Side-chain edits in a minibinder against a putative zinc ribbon domain-containing protein

The surface that the binder covers on this target, a putative zinc ribbon domain-containing protein, is made of loops and a neighbouring helix. The loops present a cysteine, a methionine and a tyrosine, with acidic residues alongside, and the helix presents a proline and a phenylalanine. The binder is a helical miniprotein of 94 residues.

The target sequence, which may be one domain of the protein: MEQKICQSCGMPLEDEKDLGKNSDGSRSADYCCYCFSNGNFIKDETLEEMIESCIPFRISEDCPDAETARINMMSYMPNLKRWRKK

The starting binder: SKHPKFYRSVYEILVQWARKKGFKVPFDEARSTTLEGVFRLQKRLVRMGISAKDLLRFLHRMGKFQSLSMSRSEKRIMRRIIRFGERLYREANQ

This is the structural model for those sequences.
């Protein structure tokens, strides 16, 4: 099964508890609970601000510095549902 | 068992996150490779004024972002790290 990711921040969506909530209390199909609650994005931010806030999460042996993490995120995050349209 | 690279990864992520929030957090090399060092860092961050709620939310997200790269034992360690953050959050709300 293909691994789904939050269409706002890229967080893996492994469990139902990871999903945000729509205004009717149902679980979001697209967004994690850290980005999306009560049918709205929790924070008003730009894609660039989201990328910068996510850099620490991406540091690993395979991605050892912030610039590499930023480049990797820029390769796919602009195409996520939250960001690809105005 | 011993996971110095994993402890150091978590330690570094927390330090970078706190520094991005504007806190002057020293990187303690000796403590960066142990579970107790990560716990002490969490306590230090809260004492410096980082919201225990913000710390706990960040720890949960870190666990999810890193989940595909963590072994079973690393996931168990991460749960212990998160539970310590939960303890700090409960204490802050006393």
């Amino acid at each position: 099964m293909e691994q789904k990711i939050c269409q706002s921040c890229g967080m893996p969506l492994e469990d139902e508890k990871d999903l945000g909530k729509n205004s009717d209390g149902s679980r979001s199909a697209d967004y994690c609970c850290y980005c999306f609650s009560n049918g709205n994005f929790i924070k008003d931010e730009t894609l660039e601000e989201m990328i910068e806030s996510c850099i620490p999460f991406r540091i690993s042996e395979d991605c050892p510095d912030a610039e590499t993490a930023r480049i990797n995120m820029m390769s796919y995050m602009p195409n996520l549902k939250r960001w690809r349209k105005k | 068992s011993k996971h110095p690279k994993f402890y150091r990864s978590v330690y570094e992520i927390l330090v970078q996150w706190a520094r991005k929030k504007g806190f002057k957090v020293p990187f303690d090399e000796a403590r960066s490779t142990t579970l107790e060092g990560v716990f002490r860092l969490q306590k230090r961050l809260v004492r410096m004024g980082i919201s225990a709620k913000d710390l706990l939310r960040f720890l949960h997200r870190m666990g999810k972002f890193q989940s595909l790269s963590m072994s079973r034992s690393e996931k168990r360690i991460m749960r212990r790290i998160i539970r310590f953050g939960e303890r700090l959050y409960r204490e802050a709300n006393q």

Every structure and every effect on binding described here is a computational prediction rather than a measurement. At the start, binder helix 3 makes most of the contacts, and helix 1 meets target Glu52 and Pro56. All edits are in the binder, and each design is made from and compared with the best so far, called the parent.

The first design pairs p.Arg57Glu with p.Phe65Ser and is expected to weaken the complex greatly. In the parent, binder Arg57 lies against target Tyr34, and binder Phe65 sits among target Cys9, Gly10, Met11, Phe57 and Arg58. The variant cannot be placed reliably on the target. A charge reversal and the loss of a ring arrive together on helix 3, so neither can be blamed alone.

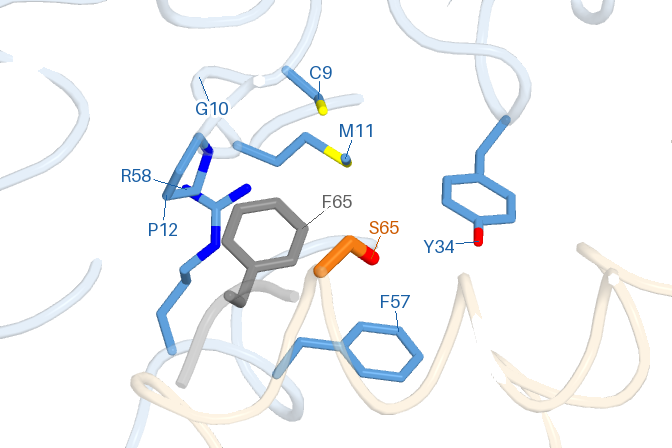
The p.Phe65Ser edit, with the old side chain gray, the new one orange, and target residues including Cys9, Met11 and Phe57 blue. Here and below, any dashes link polar atoms that lie close in one sampled model; the text follows the consensus of the predictions, so the two can differ.

Our model estimates that p.Met62Ile diminishes binding. Both side chains reach target Phe57 from helix 3, but elsewhere binder Lys20 loses its salt bridge to target Glu52, and binder Phe65 loses touch with target Gly10. Isoleucine branches close to the backbone and may shift how the helix seats.

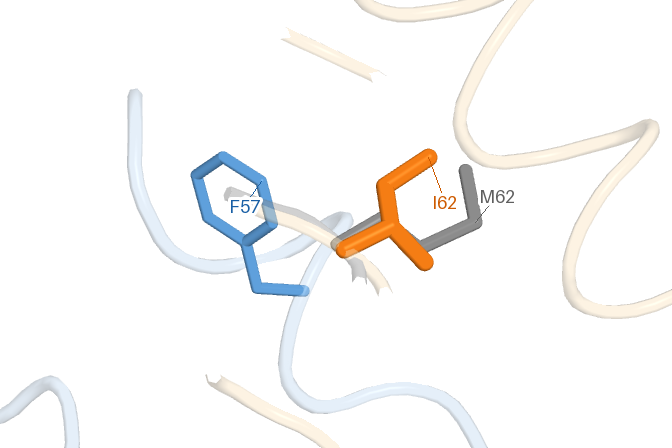
The p.Met62Ile edit beside target Phe57.

With p.Phe65Glu, the predicted hold on the target is far looser than the parent's. No dependable bound arrangement emerges. The likely cost is that a carboxylate, which prefers water, replaces a ring lodged against the nonpolar side chains of target Met11 and Phe57.

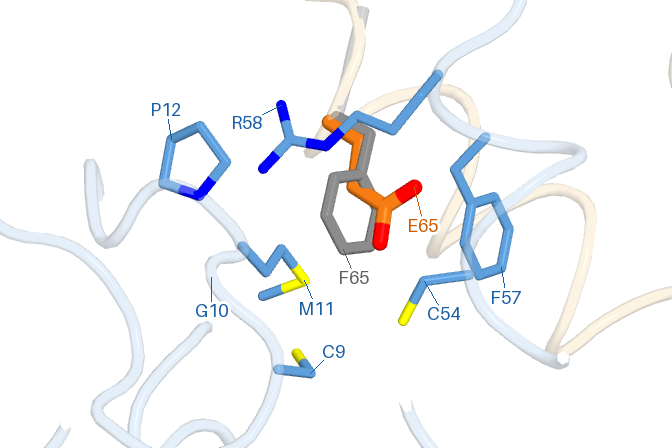
The p.Phe65Glu variant laid onto the parent's pose, near target Cys9, Met11 and Phe57.

Together, p.Phe58Val and p.Phe65Met are expected to weaken the complex. Binder Phe58, on helix 3, rests on target Phe57, whereas the shorter valine makes no lasting contact. Binder Met65 keeps target Cys9, Met11 and Phe57 and adds Cys54, but gives up Gly10 and Arg58. The binder also loses the Lys20 salt bridge and the hydrogen bond from Gln66 to the backbone of target Phe57. Methionine seems able to occupy the nonpolar site, though the cost cannot be divided between the edits.

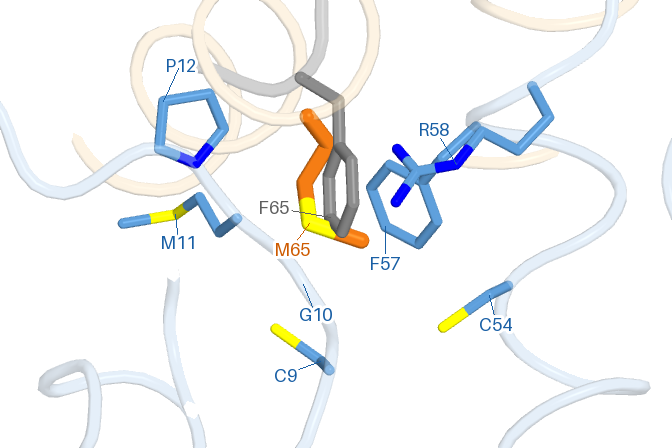
The p.Phe65Met edit among target Cys9, Met11, Cys54 and Phe57.

By our model's estimate, p.Gln66Phe sharply diminishes binding. The parent's glutamine, on helix 3, hydrogen-bonds to the backbone of target Phe57. A phenyl ring cannot make that bond and may be too bulky here, although the variant has no trustworthy placement in which to check this.

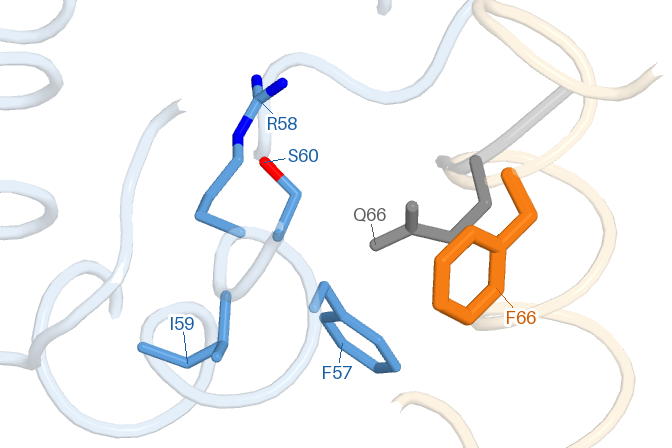
The p.Gln66Phe variant overlaid on the parent's pose, with target Phe57 through Ser60.

The helix 1 edits p.Trp17Met and p.Lys20Tyr leave the predicted hold about as it was. Binder Trp17 has no persistent contact, and methionine only grazes target Pro56. Binder Tyr20 leans on target Glu52 where lysine formed a salt bridge. Either that bridge is worth little or the changes offset each other, and the parent stays.

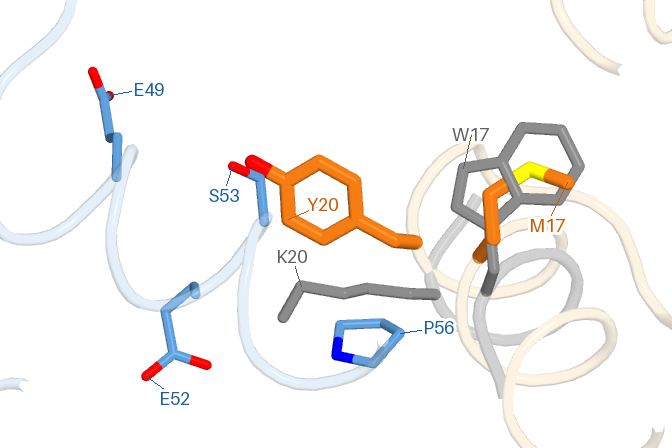
The p.Trp17Met and p.Lys20Tyr edits near target Glu52 and Pro56.

Combining p.Lys20Val with p.Phe65Gln is expected to weaken the complex severely, and the binder's position becomes uncertain. Valine cannot pair with the charge of target Glu52, and glutamine brings a polar amide to the site between target Met11 and Phe57. The result with glutamate makes binder position 65 the likelier cause, but this design does not isolate it.

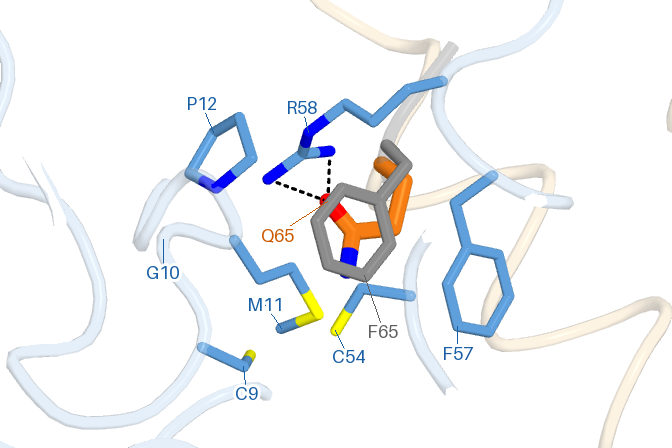
The p.Phe65Gln edit with target Cys9, Met11 and Phe57.

Our model estimates that p.Phe65Lys greatly diminishes binding, again without a credible bound structure. Since either charge is costly in place of the ring, the site around target Met11 and Phe57 appears to need a nonpolar occupant.

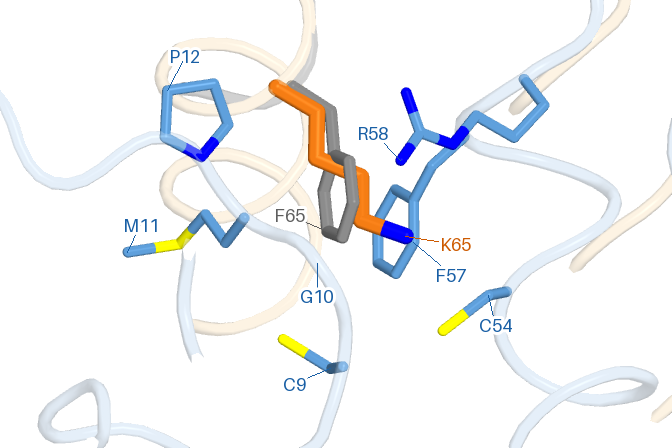
The p.Phe65Lys variant set onto the parent's pose, beside target Met11, Phe57 and Arg58.

The edit p.Arg61Lys leaves the modelled hold far looser. Binder Arg61 extends from helix 3 against target Tyr34 and Phe57, and with lysine the binder finds no well-defined position. The charge is preserved, which suggests that the broad, flat guanidinium group is what suits these aromatic rings.

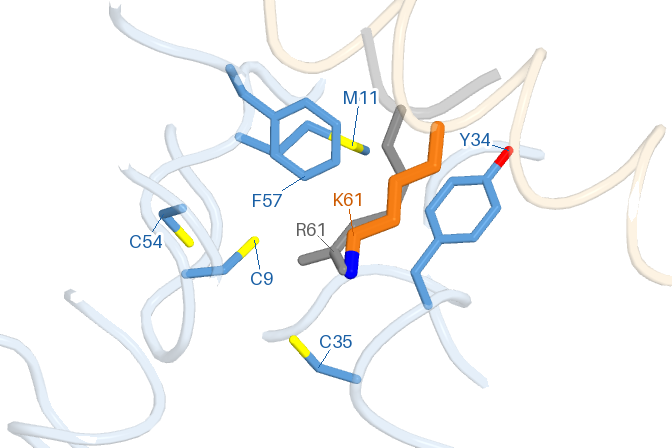
The p.Arg61Lys edit near target Tyr34 and Phe57.

One helical turn away, p.Arg57Tyr is expected to weaken the complex greatly. The arginine rests on target Tyr34, and the variant's placement is too uncertain to assign new contacts. Tyrosine may be too rigid here, or the positive charge may matter against an acidic target.

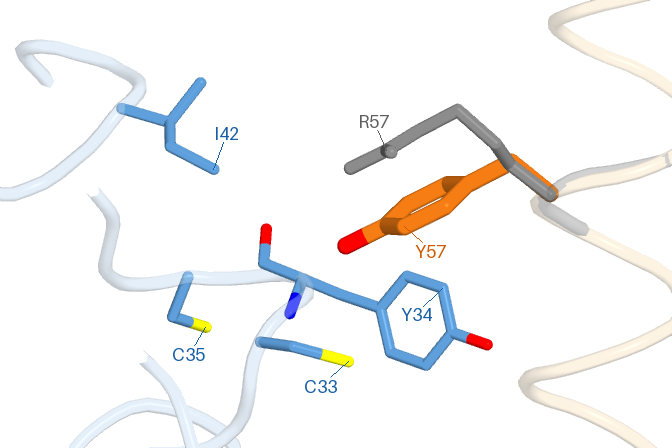
The p.Arg57Tyr variant laid onto the parent's pose, by target Cys33, Tyr34 and Cys35.

Our model estimates that p.Met62Tyr boosts binding by a large margin. Tyrosine keeps the methionine's contact with target Phe57 and adds a hydrogen bond to the backbone of target Ile59. Binder Ile13 also gains contact with that isoleucine, while the binder's Lys20 salt bridge is lost. A ring tipped with a hydroxyl plausibly supplies both packing and a polar anchor, a combination that neither methionine nor isoleucine offers. This design becomes the parent.

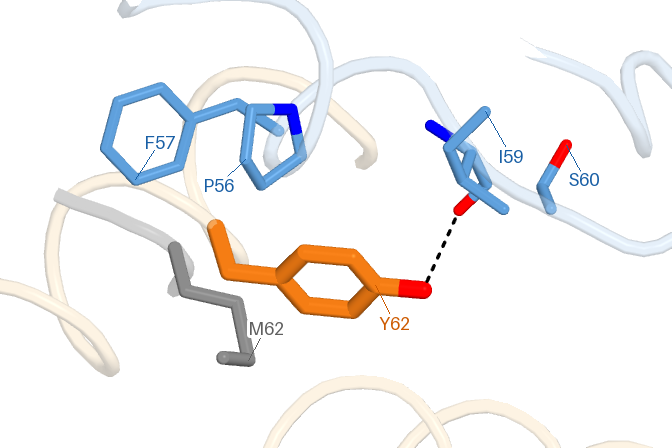
The p.Met62Tyr edit with target Phe57 and Ile59.

With p.Pro4Arg, the predicted hold is essentially unchanged. Neither residue, near the start of helix 1, keeps in contact with the target, and the edit is not carried forward.

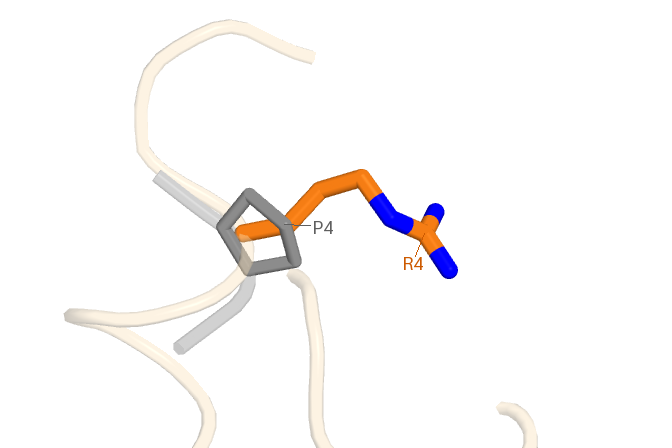
The p.Pro4Arg edit, with no target residue close enough to draw.

The edit p.Phe65Ile is expected to weaken the complex. Isoleucine still meets target Met11, Phe57 and Arg58 but no longer reaches Cys9 and Gly10, and a new hydrogen bond from binder Gln66 to the backbone of target Arg58 does not compensate. Nonpolar character seems enough to preserve the binding arrangement, while the larger ring probably fills the site better.

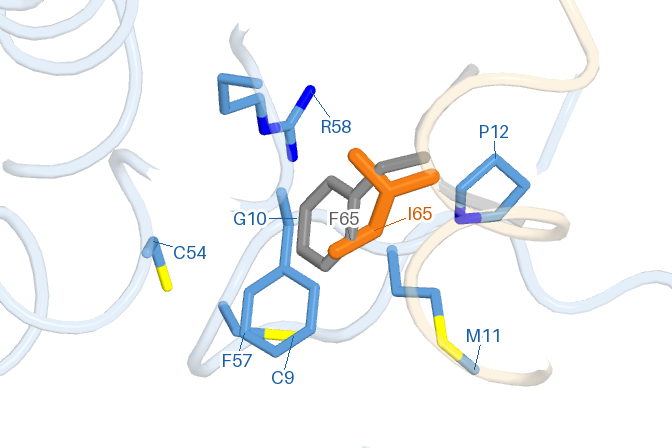
The p.Phe65Ile edit among target Cys9, Gly10, Met11 and Phe57.

Our model finds little change in binding with p.Ser9Ala. The serine, on helix 1, only brushes target Glu61, so there seems little to lose when alanine drops the contact. The parent keeps serine.

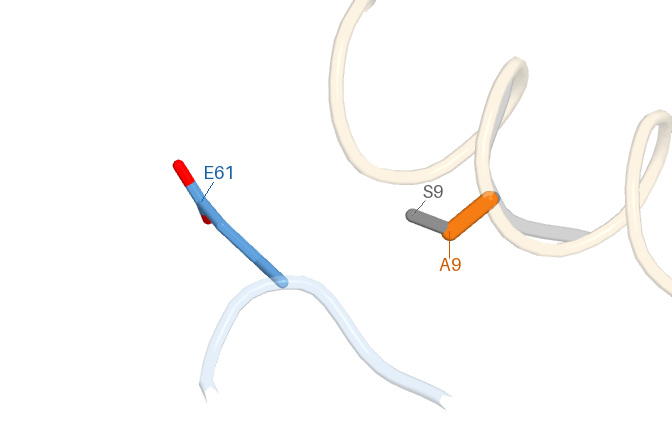
The p.Ser9Ala edit near target Glu61.

The edit p.Lys64His leaves the predicted hold much looser. In the parent, this helix 3 lysine lies along target Met11 and Asp18 and forms salt bridges with target Glu14, Asp15 and Asp18. Histidine retains the Met11 contact and hydrogen-bonds to Asp18, but the salt bridges are gone. Being shorter and mostly neutral, it is presumably a poor partner for an acidic cluster.

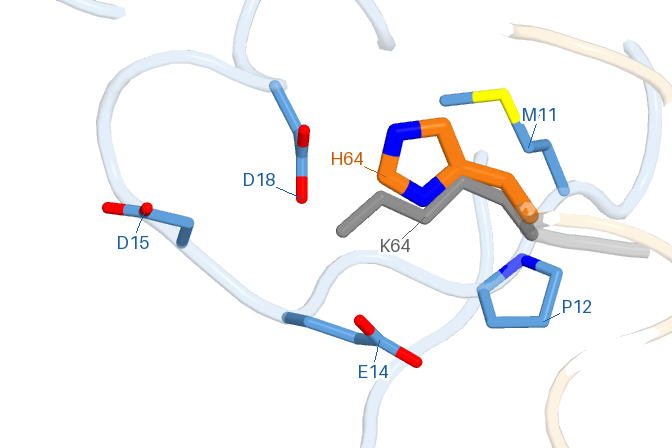
The p.Lys64His edit facing target Met11, Glu14, Asp15 and Asp18.

At the same position, p.Lys64Ile is expected to weaken the complex greatly, and no reliable placement results. Isoleucine offers the target's carboxylates neither charge nor a side-chain hydrogen bond, which supports the inference that they need a long, positive partner.

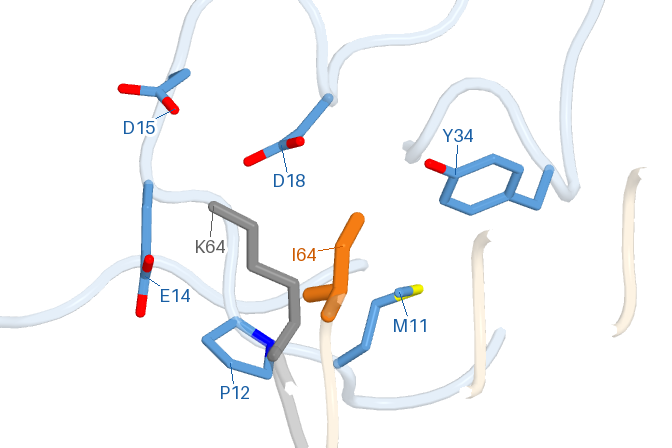
The p.Lys64Ile edit with target Met11, Glu14, Asp15 and Asp18.

Our model estimates that p.Ile13Gly strongly boosts binding. The isoleucine bears on target Ile59, whereas glycine only skims target Pro56 and Ile59. The gains come from its helix 1 neighbours: binder Ser9 now meets target Ser60, binder Glu12 meets target Ile59, and binder Gln16 meets target Pro56. Glycine usually costs a helix some stability, but here removing the side chain appears to let the helix settle closer. This design becomes the parent.

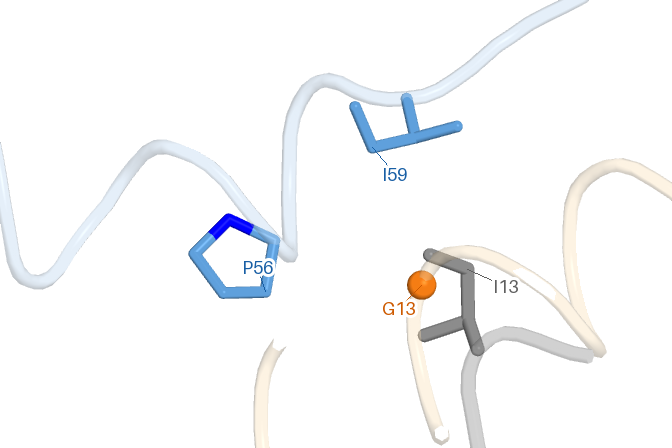
The p.Ile13Gly edit opposite target Pro56 and Ile59.

The pair p.Glu12Lys and p.Gln16Leu leaves the predicted hold tighter. On helix 1, binder Lys12 keeps the contact with target Ile59 and adds a hydrogen bond to the backbone of target Pro64. Binder Leu16 covers target Pro56 and Ile59, as the glutamine does in the parent. Lysine may suit this acidic loop, and leucine its nonpolar neighbours, but neither edit is tested alone. Both are carried forward.

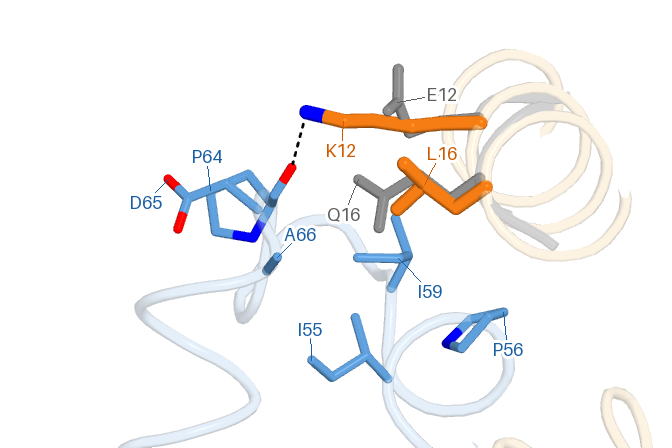
The p.Glu12Lys and p.Gln16Leu edits with target Pro56, Ile59 and Pro64.

The edit p.Lys20Gln is expected to leave the complex about as stable as before. Glutamine keeps the hydrogen bond to the backbone of target Glu52 and the contact with target Pro56, while losing the salt bridge and packing with Glu52. The charge pair therefore seems to contribute little, and the parent is retained.

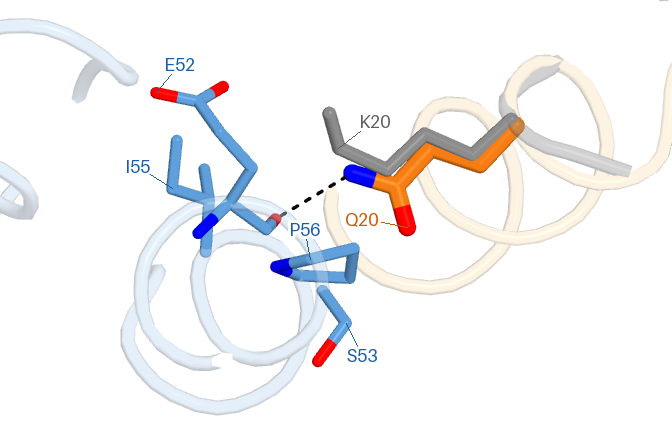
The p.Lys20Gln edit beside target Glu52 and Pro56.

The best design of the series carries p.Glu12Lys, p.Ile13Gly, p.Gln16Leu and p.Met62Tyr. It ranks far above the start in predicted binding, and its interface is modelled with confidence.

Its sequence: SKHPKFYRSVYKGLVLWARKKGFKVPFDEARSTTLEGVFRLQKRLVRMGISAKDLLRFLHRYGKFQSLSMSRSEKRIMRRIIRFGERLYREANQ

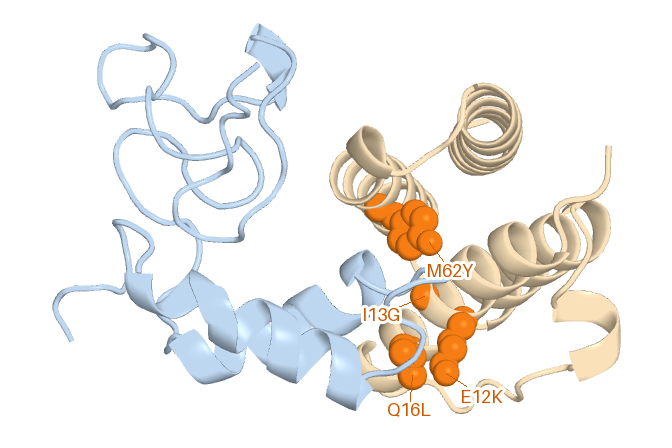
The whole final complex, with the target pale blue, the binder pale orange, and side chains that differ from the start as orange spheres.

The predictions favor a binder anchored by helix 3. Binder position 65 does best with phenylalanine against target Cys9, Met11 and Phe57, and position 62 with a tyrosine that both lies on target Phe57 and bonds to the backbone of target Ile59. Arginines at binder positions 57 and 61 are favored against target Tyr34, lysine at 64 toward the acidic cluster around target Asp15 and Asp18, and glutamine at 66 for hydrogen bonding to the target backbone. On helix 1, the predictions favor glycine at 13, with lysine at 12 and leucine at 16 taken together, over the surface around target Pro56 and Ile59. Binder positions 4 and 9, and the charge at 20, matter little in the designs that test them.

The changes to avoid in the binder, on these predictions, are a charged or smaller side chain at 65, loss of the positive charge at 64, isoleucine at 62, tyrosine at 57, phenylalanine at 66, and even the seemingly conservative lysine at 61.